# Redesigning a nanobody against a Psychrobacter thioredoxin family protein

A cysteine in a Cys-x-x-Cys motif, the hallmark of thioredoxins, is the most distinctive residue of this site on a thioredoxin family protein from Psychrobacter. The binder was a nanobody, numbered here sequentially along its chain rather than by an antibody scheme. All structures and binding outcomes were computed, not measured.

Target: MHNGNNIKALRARIIEASPNLCSAESSDKWWLLGTSGCHLCEIAEQLMVRFQSVQPITYENVDIADFNEDLMMEFATTIPVILTPSKRLDYPFSVMDLQQLLAHN

Starting nanobody: QVQLVESGGGLVQAGGSLRLSCTASGRTINDYDPAWFRQAPGKEREFLATVLAKNGRSYYMDSVKGRFTISRDKGKNTVYLQMDSLKPEDTAVYYCTAGRGNPELADYWGQGTQVTVSS

In silico complex, binder last:
């Protein structure tokens, strides 16, 4: 619960900064944090699409350029980042890392 | 292929100002997100500021906010860092980068220019 509470608070801050994520449907989705034009973010999304095709996860893209400065700068040098409801995973990551992320949620 | 060349570094007294320039050659970097980093002796490289091509907004780390200003002149394919109210702690090699997304993973890095701030 300790790390999960920190991630839940972080996700709440992101929802506040990104009104498109304020729907109740976002509470269980994985978030892929990045920005448009980011080549590594596109590679990370391709991996997520492949993983989603064989594992029961849903995800949304979250553009950090929509955040206020303080929140954007928390992620600026770490994107692409995956936030689950309880865990954070920073690039680089592999299919094996995604499998472990799913197994511990 | 892009080459980034920094200029404008040097010795300055505390409280003074310097303007760094970073000119790209080879092709335009107007669709890239330029950024500035610095590295002091014995320390890890530090991200300072970026301007995003997507929205034209500038973003700053707390250590330089209010003192440094990143800007660009797209016509000259040049990025600037105006450094005001310089402190001895600002002494470092300063690097210009051009990339998309995460500035730590930028496609192009300059050679660096030395800034030395004396007390």
């Amino acid at each position: 619960m300790h790390n999960g509470n920190n991630i839940k608070a972080l996700r709440a801050r992101i929802i506040e900064a990104s009104p498109n994520l304020c729907s109740a449907e976002s509470s269980d989705k994985w978030w892929l944090l990045g920005t448009s034009g980011c080549h590594l973010c596109e590679i990370a999304e391709q991996l997520m699409v492949r993983f989603q095709s064989v594992q029961p996860i849903t995800y949304e893209n979250v553009d950090i350029a929509d955040f206020n400065e303080d929140l954007m700068m928390e992620f600026a040098t770490t994107i692409p980042v995956i936030l689950t409801p309880s865990k954070r995973l920073d690039y680089p990551f592999s299919v094996m890392d995604l499998q472990q992320l799913l197994a511990h949620n | 292929q892009v080459q980034l060349v920094e200029s404008g570094g040097g010795l300055v007294q505390a409280g003074g100002s310097l303007r760094l320039s970073c000119t790209a050659s080879g092709r335009t970097i107007n669709d890239y997100d330029p950024a500035w980093f610095r590295q002091a002796p014995g320390k890890e490289r530090e991200f300072l500021a970026t301007v995003l091509a997507k929205n034209g907004r500038s973003y700053y780390m707390d250590s330089v906010k209010g003192r440094f200003t990143i800007s660009r002149d797209k016509g000259k394919n040049t990025v600037y860092l105006q450094m005001d109210s310089l402190k001895p702690e600002d002494t470092a090699v300063y690097y210009c980068t051009a990339g998309r997304g995460n500035p730590e993973l930028a496609d192009y890095w300059g050679q660096g220019t030395q800034v030395t701030v004396s007390s």

Each design was made from, and compared with, the best so far, called the working design.

## CDR3 and the cysteine loop

The first design was S58→A/R100→K/G101→D. Binder R100 had rested on target G37, while S58 grazed target E69 and G101 lay loosely beside target T35, C38, A76 and I79. My read was a probable large loss in affinity. No reliable pose emerged, so no single swap could be blamed.

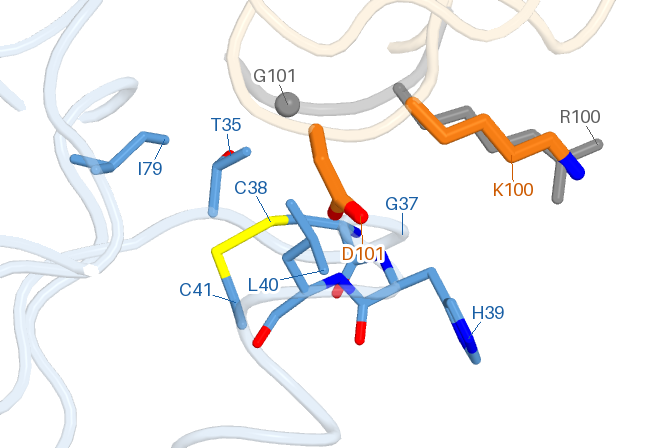
G101→D/R100→K near target G37, C38 and I79, with old side chains gray, new ones orange and target residues blue. The close-ups each come from a single predicted structure, whose polar contacts are dashed; the text follows the consensus of the predictions, so the two can differ.

N55→T/G101→A changed the same glycine and a CDR2 asparagine that had brushed target A65. Introduced into the binder, the pair severely compromised predicted affinity. The complex could not be modelled confidently, and such light original contacts did not explain why.

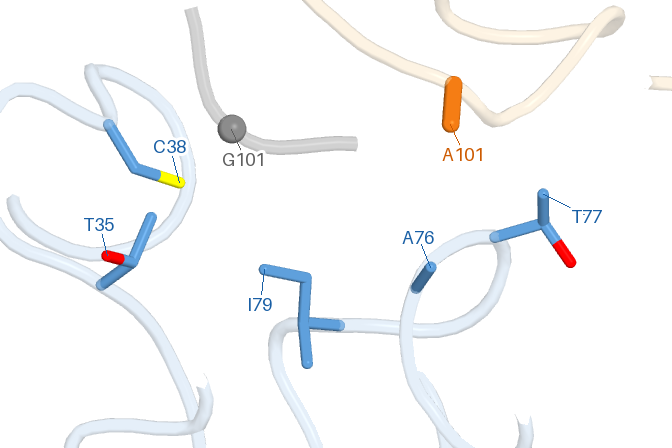
G101→A near target C38, A76 and I79.

## CDR2 and the methionine patch

L52→R/Y59→F altered binder L52, which had packed against target A65 and M72, and binder Y59, which had covered target E69, M72 and M73. The variant was expected to bind far more weakly than the working design. It found no dependable pose, perhaps because a charged arginine suited leucine's nonpolar seat poorly.

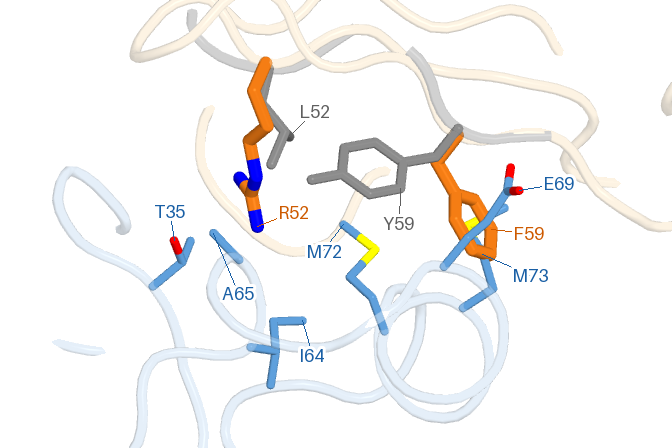
Y59→F/L52→R near target A65, E69, M72 and M73.

Y59→E/G101→D/L105→F replaced that tyrosine, the CDR3 glycine and a leucine lying against target L40. The computed call on binding was strongly unfavorable, with no trustworthy pose. Glutamate may have been repelled by target E69 while offering the methionines little surface.

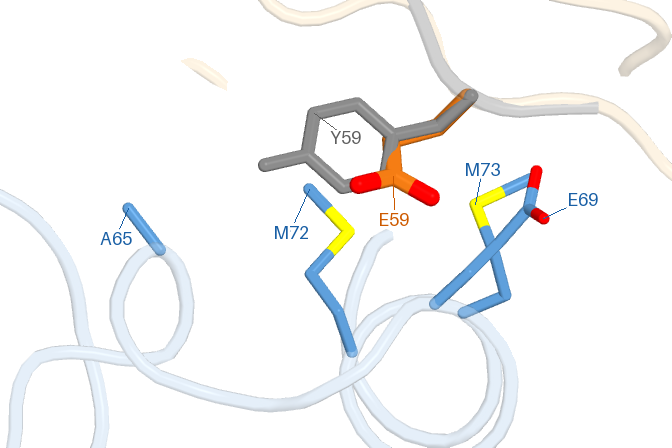
Y59→E near target E69, M72 and M73.

## The loops around target D63 and G37

L52→M/K54→R/E104→I changed the leucine on target A65 and M72, a lysine salt-bridged to target D63, and a glutamate against target T77. I read this as a likely steep drop in affinity. The pose became uncertain, leaving the three effects inseparable.

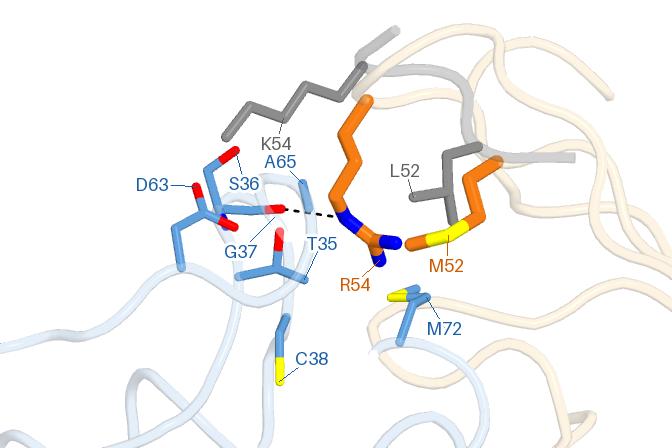
K54→R/L52→M near target D63, A65 and M72.

K54→R/R100→P paired the same lysine swap with replacement of the arginine on target G37. Together they improved predicted affinity, and this became the working design. Binder R54 bridged to both D63 and D66 on the target and packed on A65, while binder P100 met target I79.

The pose also shifted. Binder Y32 reached target H39, and binder D33 formed a backbone hydrogen bond with target G37. Hydrogen bonds from binder Y60 and N102 were lost, as was the salt bridge from binder K65 to target D70. Arginine's broad charged tip plausibly suited the paired aspartates, and proline may have stiffened CDR3, but neither swap was tested alone.

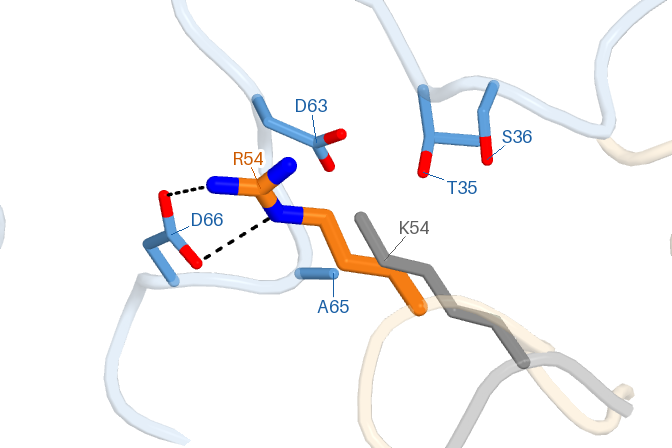
K54→R near target D63, A65 and D66.

## CDR1 and the edges of the site

Y32→F/L52→D/G99→S changed the tyrosine on target H39, the leucine on target A65 and M72, and a glycine skimming target G37. Presumed binding was much weaker than the working design's. No convincing complex formed, possibly because burying aspartate against methionine was costly.

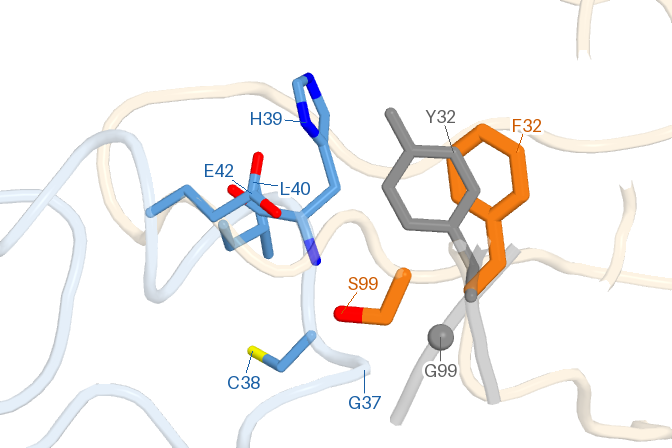
G99→S/Y32→F near target G37, C38 and H39.

Y32→L/L105→K replaced that tyrosine and a leucine nestled against target L40, Y91 and P92. The predicted effect on binding was heavily unfavorable. Without a credible pose, the cause stayed open.

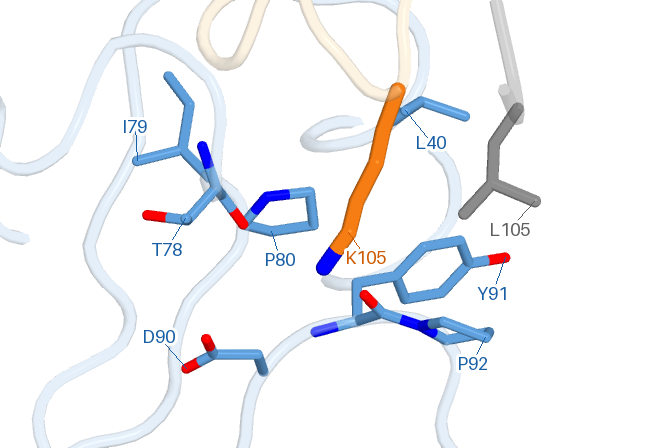
L105→K near target L40, Y91 and P92.

Y32→R/R54→K again changed the residue on target H39, along with the arginine spanning target D63 and D66. My read was probably no real difference in affinity, so the working design stayed. Binder R32 still packed on target H39, and binder K54 kept target D63 and A65 but not D66. Binder R57 lost a salt bridge to target E69, and binder P100 left target I79. Keeping a positive charge at 54 may have been enough here.

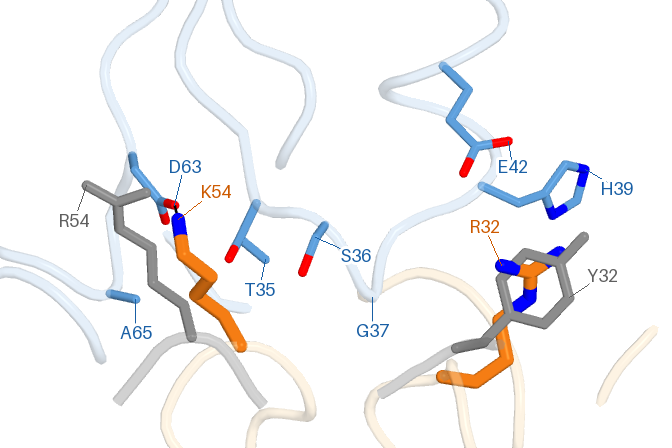
R54→K/Y32→R near target H39, D63 and A65.

## The surface around C38 and I79

D33→N/G101→D/L105→K changed three binder residues. D33 had hydrogen-bonded to target G37, G101 had made a backbone hydrogen bond with target A76, and L105 had packed on target L40, Y91 and P92. The swaps raised predicted affinity and were carried forward.

Binder N33 now bonded to the backbone of target S36, D101 packed on target C38 and I79, and K105 only grazed target Y91. Binder P100 gained target A76, while binder Y32, F37 and F47 lost packing on target H39, T77 and A76, respectively. Aspartate may have filled space that glycine left empty. Both G101→D and L105→K had appeared in poorly rated designs, so their effects seemed to depend on the surrounding residues.

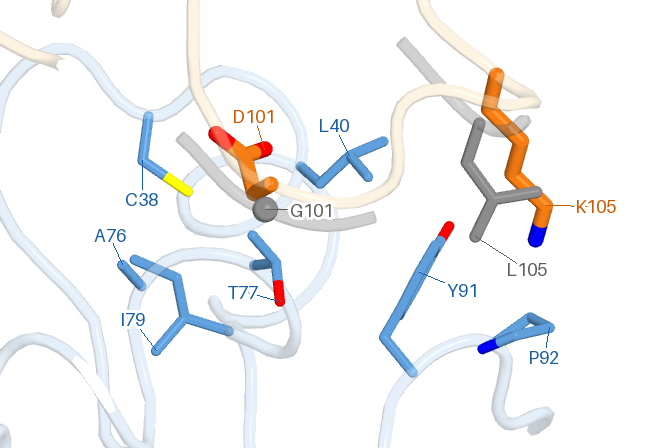
G101→D/L105→K near target C38, I79 and Y91.

P100→R/D101→G/K105→L restored the original CDR3, replacing residues that had touched target A76, C38, I79 and, faintly, Y91. The variant was predicted to bind far more weakly than the working design. It had no settled pose, suggesting that the retained N33 and R54 could not compensate for the older loop.

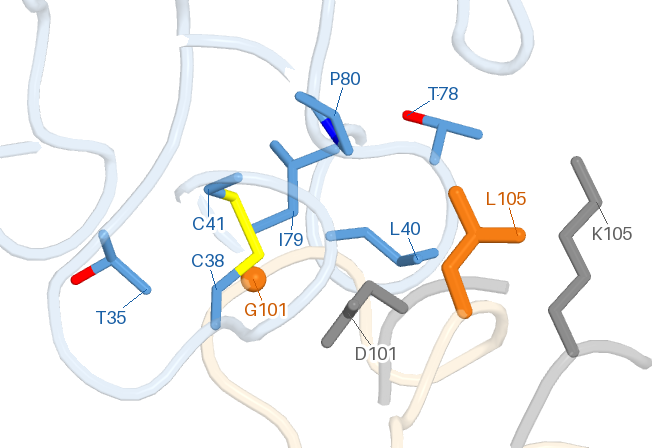
D101→G/K105→L near target C38, L40 and I79.

Y32→S/Y59→F/D101→N changed a tyrosine now barely reaching target G37, the tyrosine over the methionine patch, and the aspartate on target C38 and I79. The computed verdict on binding was sharply unfavorable. Binder S32 and F59 kept their predecessors' contacts, but N101 left target C38 and only brushed I79 and its surroundings. Binder R54 also left target A65, although binder R57 gained backbone hydrogen bonds to target A65 and F67. Looser packing at 101 was a plausible cause.

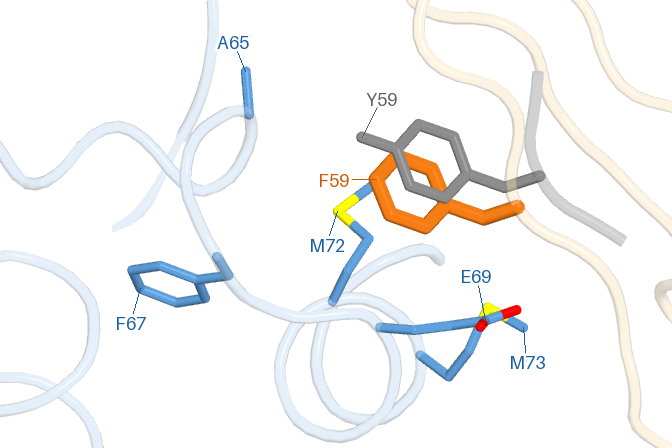
Y59→F near target E69, M72 and M73.

I29→L/P34→A/D101→G combined the same aspartate's removal with swaps at two CDR1 residues lacking steady target contact. I read it as a probable major loss in affinity. No clear pose remained. Losing the side chain on target C38 and I79 could explain this, as could a reshaped CDR1.

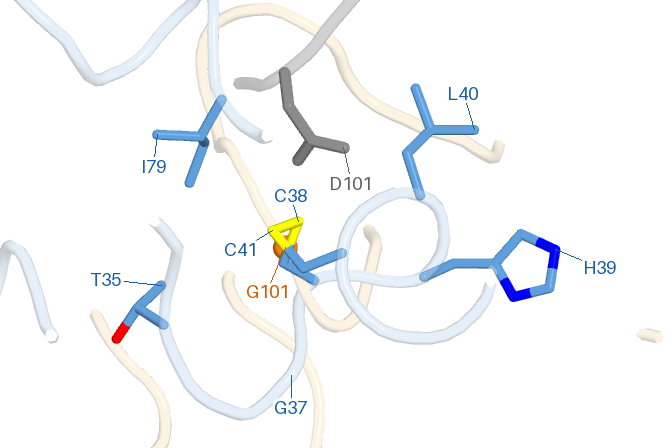
D101→G near target C38 and I79.

## The polar rim and neighboring residues

N33→T/R54→S/Y108→L replaced the asparagine bonded to target S36, the arginine on target D63 and D66, and a tyrosine against target H39. In the binder, these swaps badly compromised modelled affinity. The pose was unreliable, perhaps because short, neutral serine could not form arginine's salt bridges.

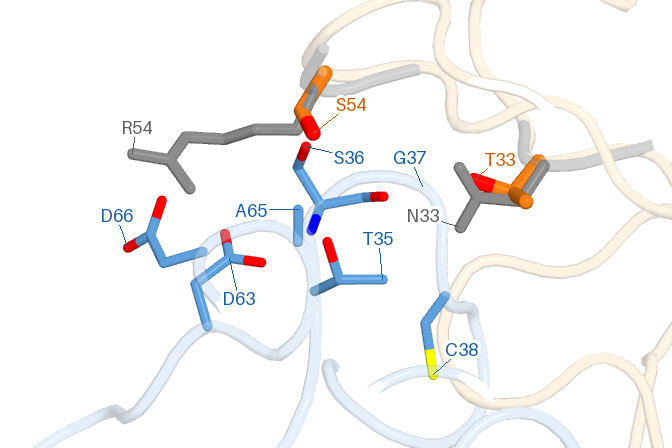
R54→S/N33→T near target S36, D63 and D66.

N30→Q/Y32→L/Y108→E changed a residue with no steady target contact, the tyrosine grazing target G37, and the tyrosine against target H39. The variant was expected to bind more strongly, and became the working design. Binder Q30 and E108 made no lasting contact and L32 still only grazed target G37, but binder K105 now packed on target Y91. These contacts explained little, so the benefit may have been indirect.

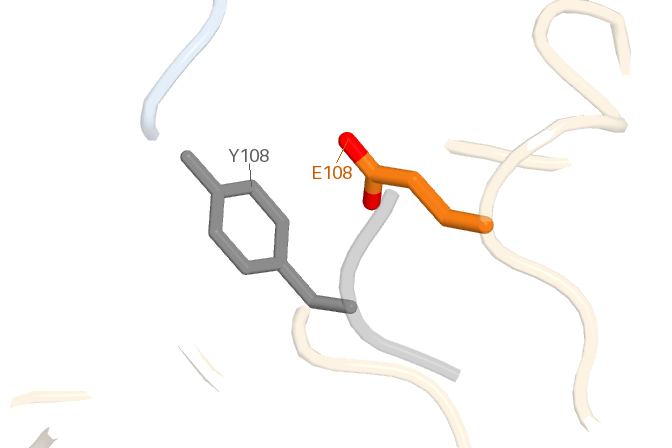
Y108→E, with no target residue close enough to be drawn.

D31→N/L52→N altered an aspartate skimming target G37 and the leucine on target A65 and M72. The predicted call on binding was deeply unfavorable, and no firm pose was found. Every design replacing L52 had fared badly, even with methionine, hinting that both shape and nonpolar character mattered, though other swaps always came along.

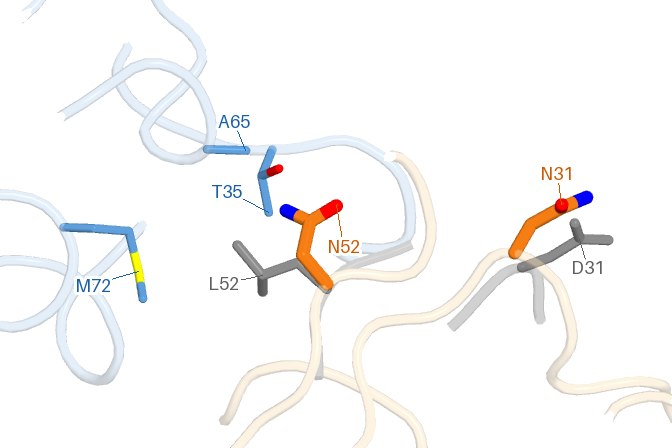
L52→N/D31→N near target A65 and M72.

R54→E/P103→N reversed the charge facing target D63 and D66 and replaced a proline without steady target contact. My read was a probable large fall in affinity. The binder could not be placed with confidence, plausibly because glutamate repelled the aspartates.

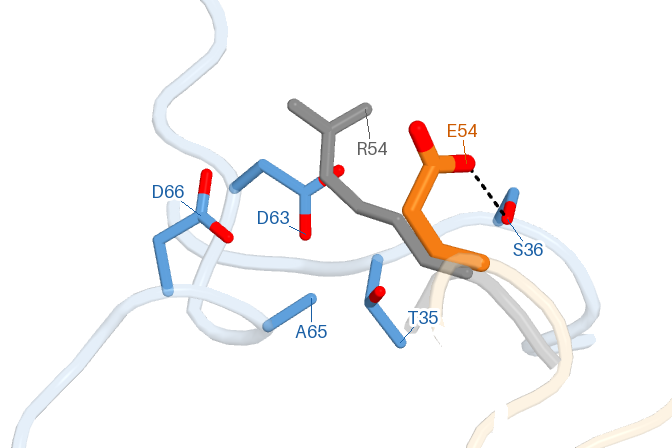
R54→E near target D63 and D66.

D31→S/R54→Y/Y59→L changed the aspartate near target G37, that same arginine, and the tyrosine over the methionines. The swaps greatly reduced predicted affinity. Binder S31 and L59 kept the old contacts, and Y54 packed on target S36, D63 and A65 without salt bridges. Binder L52 slipped off target M72, while binder R57 gained backbone hydrogen bonds to target A65 and F67. Packing apparently could not replace charge pairing at 54.

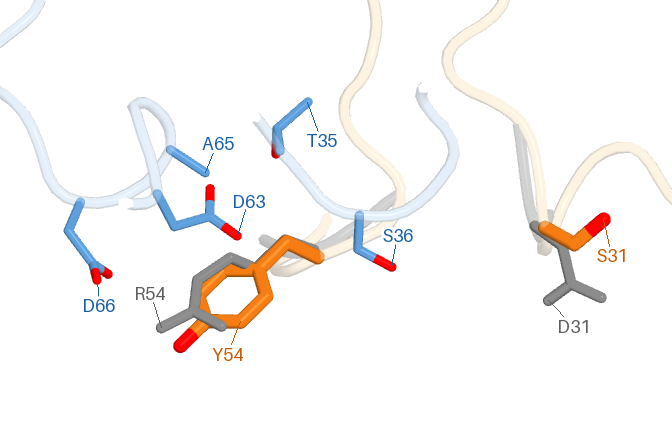
R54→Y/D31→S near target S36, D63 and D66.

## What the target wants

The best design overall carried N30→Q/Y32→L/D33→N/K54→R/R100→P/G101→D/L105→K/Y108→E. It had a confidently modelled interface and was predicted to bind far better than the start.

Final nanobody: QVQLVESGGGLVQAGGSLRLSCTASGRTIQDLNPAWFRQAPGKEREFLATVLARNGRSYYMDSVKGRFTISRDKGKNTVYLQMDSLKPEDTAVYYCTAGPDNPEKADEWGQGTQVTVSS

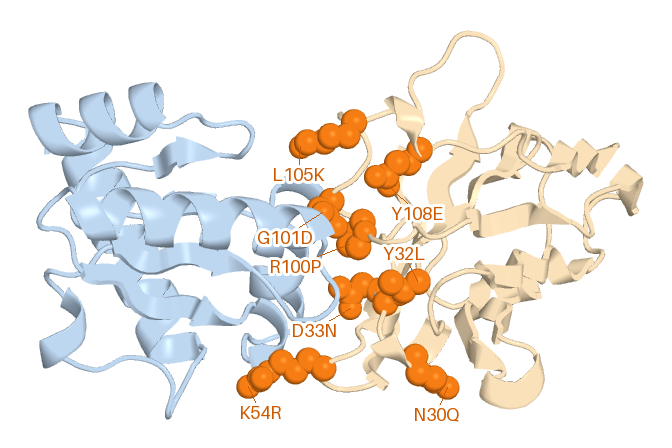
The whole final complex, with the target pale blue, the binder pale orange and changed side chains as orange spheres.

The predictions favored a positive side chain at binder 54, facing target D63 and D66. Arginine reached both, and lysine appeared tolerable. They also favored keeping leucine at 52 and tyrosine at 59, which covered target M72 and M73 with help from framework F47 and M61. Binder K65 paired with target E69, and binder N55 bonded to the backbone of target A65.

Around the cysteine loop, the favored binder combination was N33 bonding to the target S36 backbone, P100 on target A76, D101 on target C38 and I79, and K105 on target L40 and Y91. Binder position 32 accepted varied side chains, and 108 needed no direct contact.

The predictions argued against neutral or acidic residues at 54, replacing L52 or Y59, and giving up D101 once it was in place. Because the swaps always came in groups, these preferences remained inferences about combinations.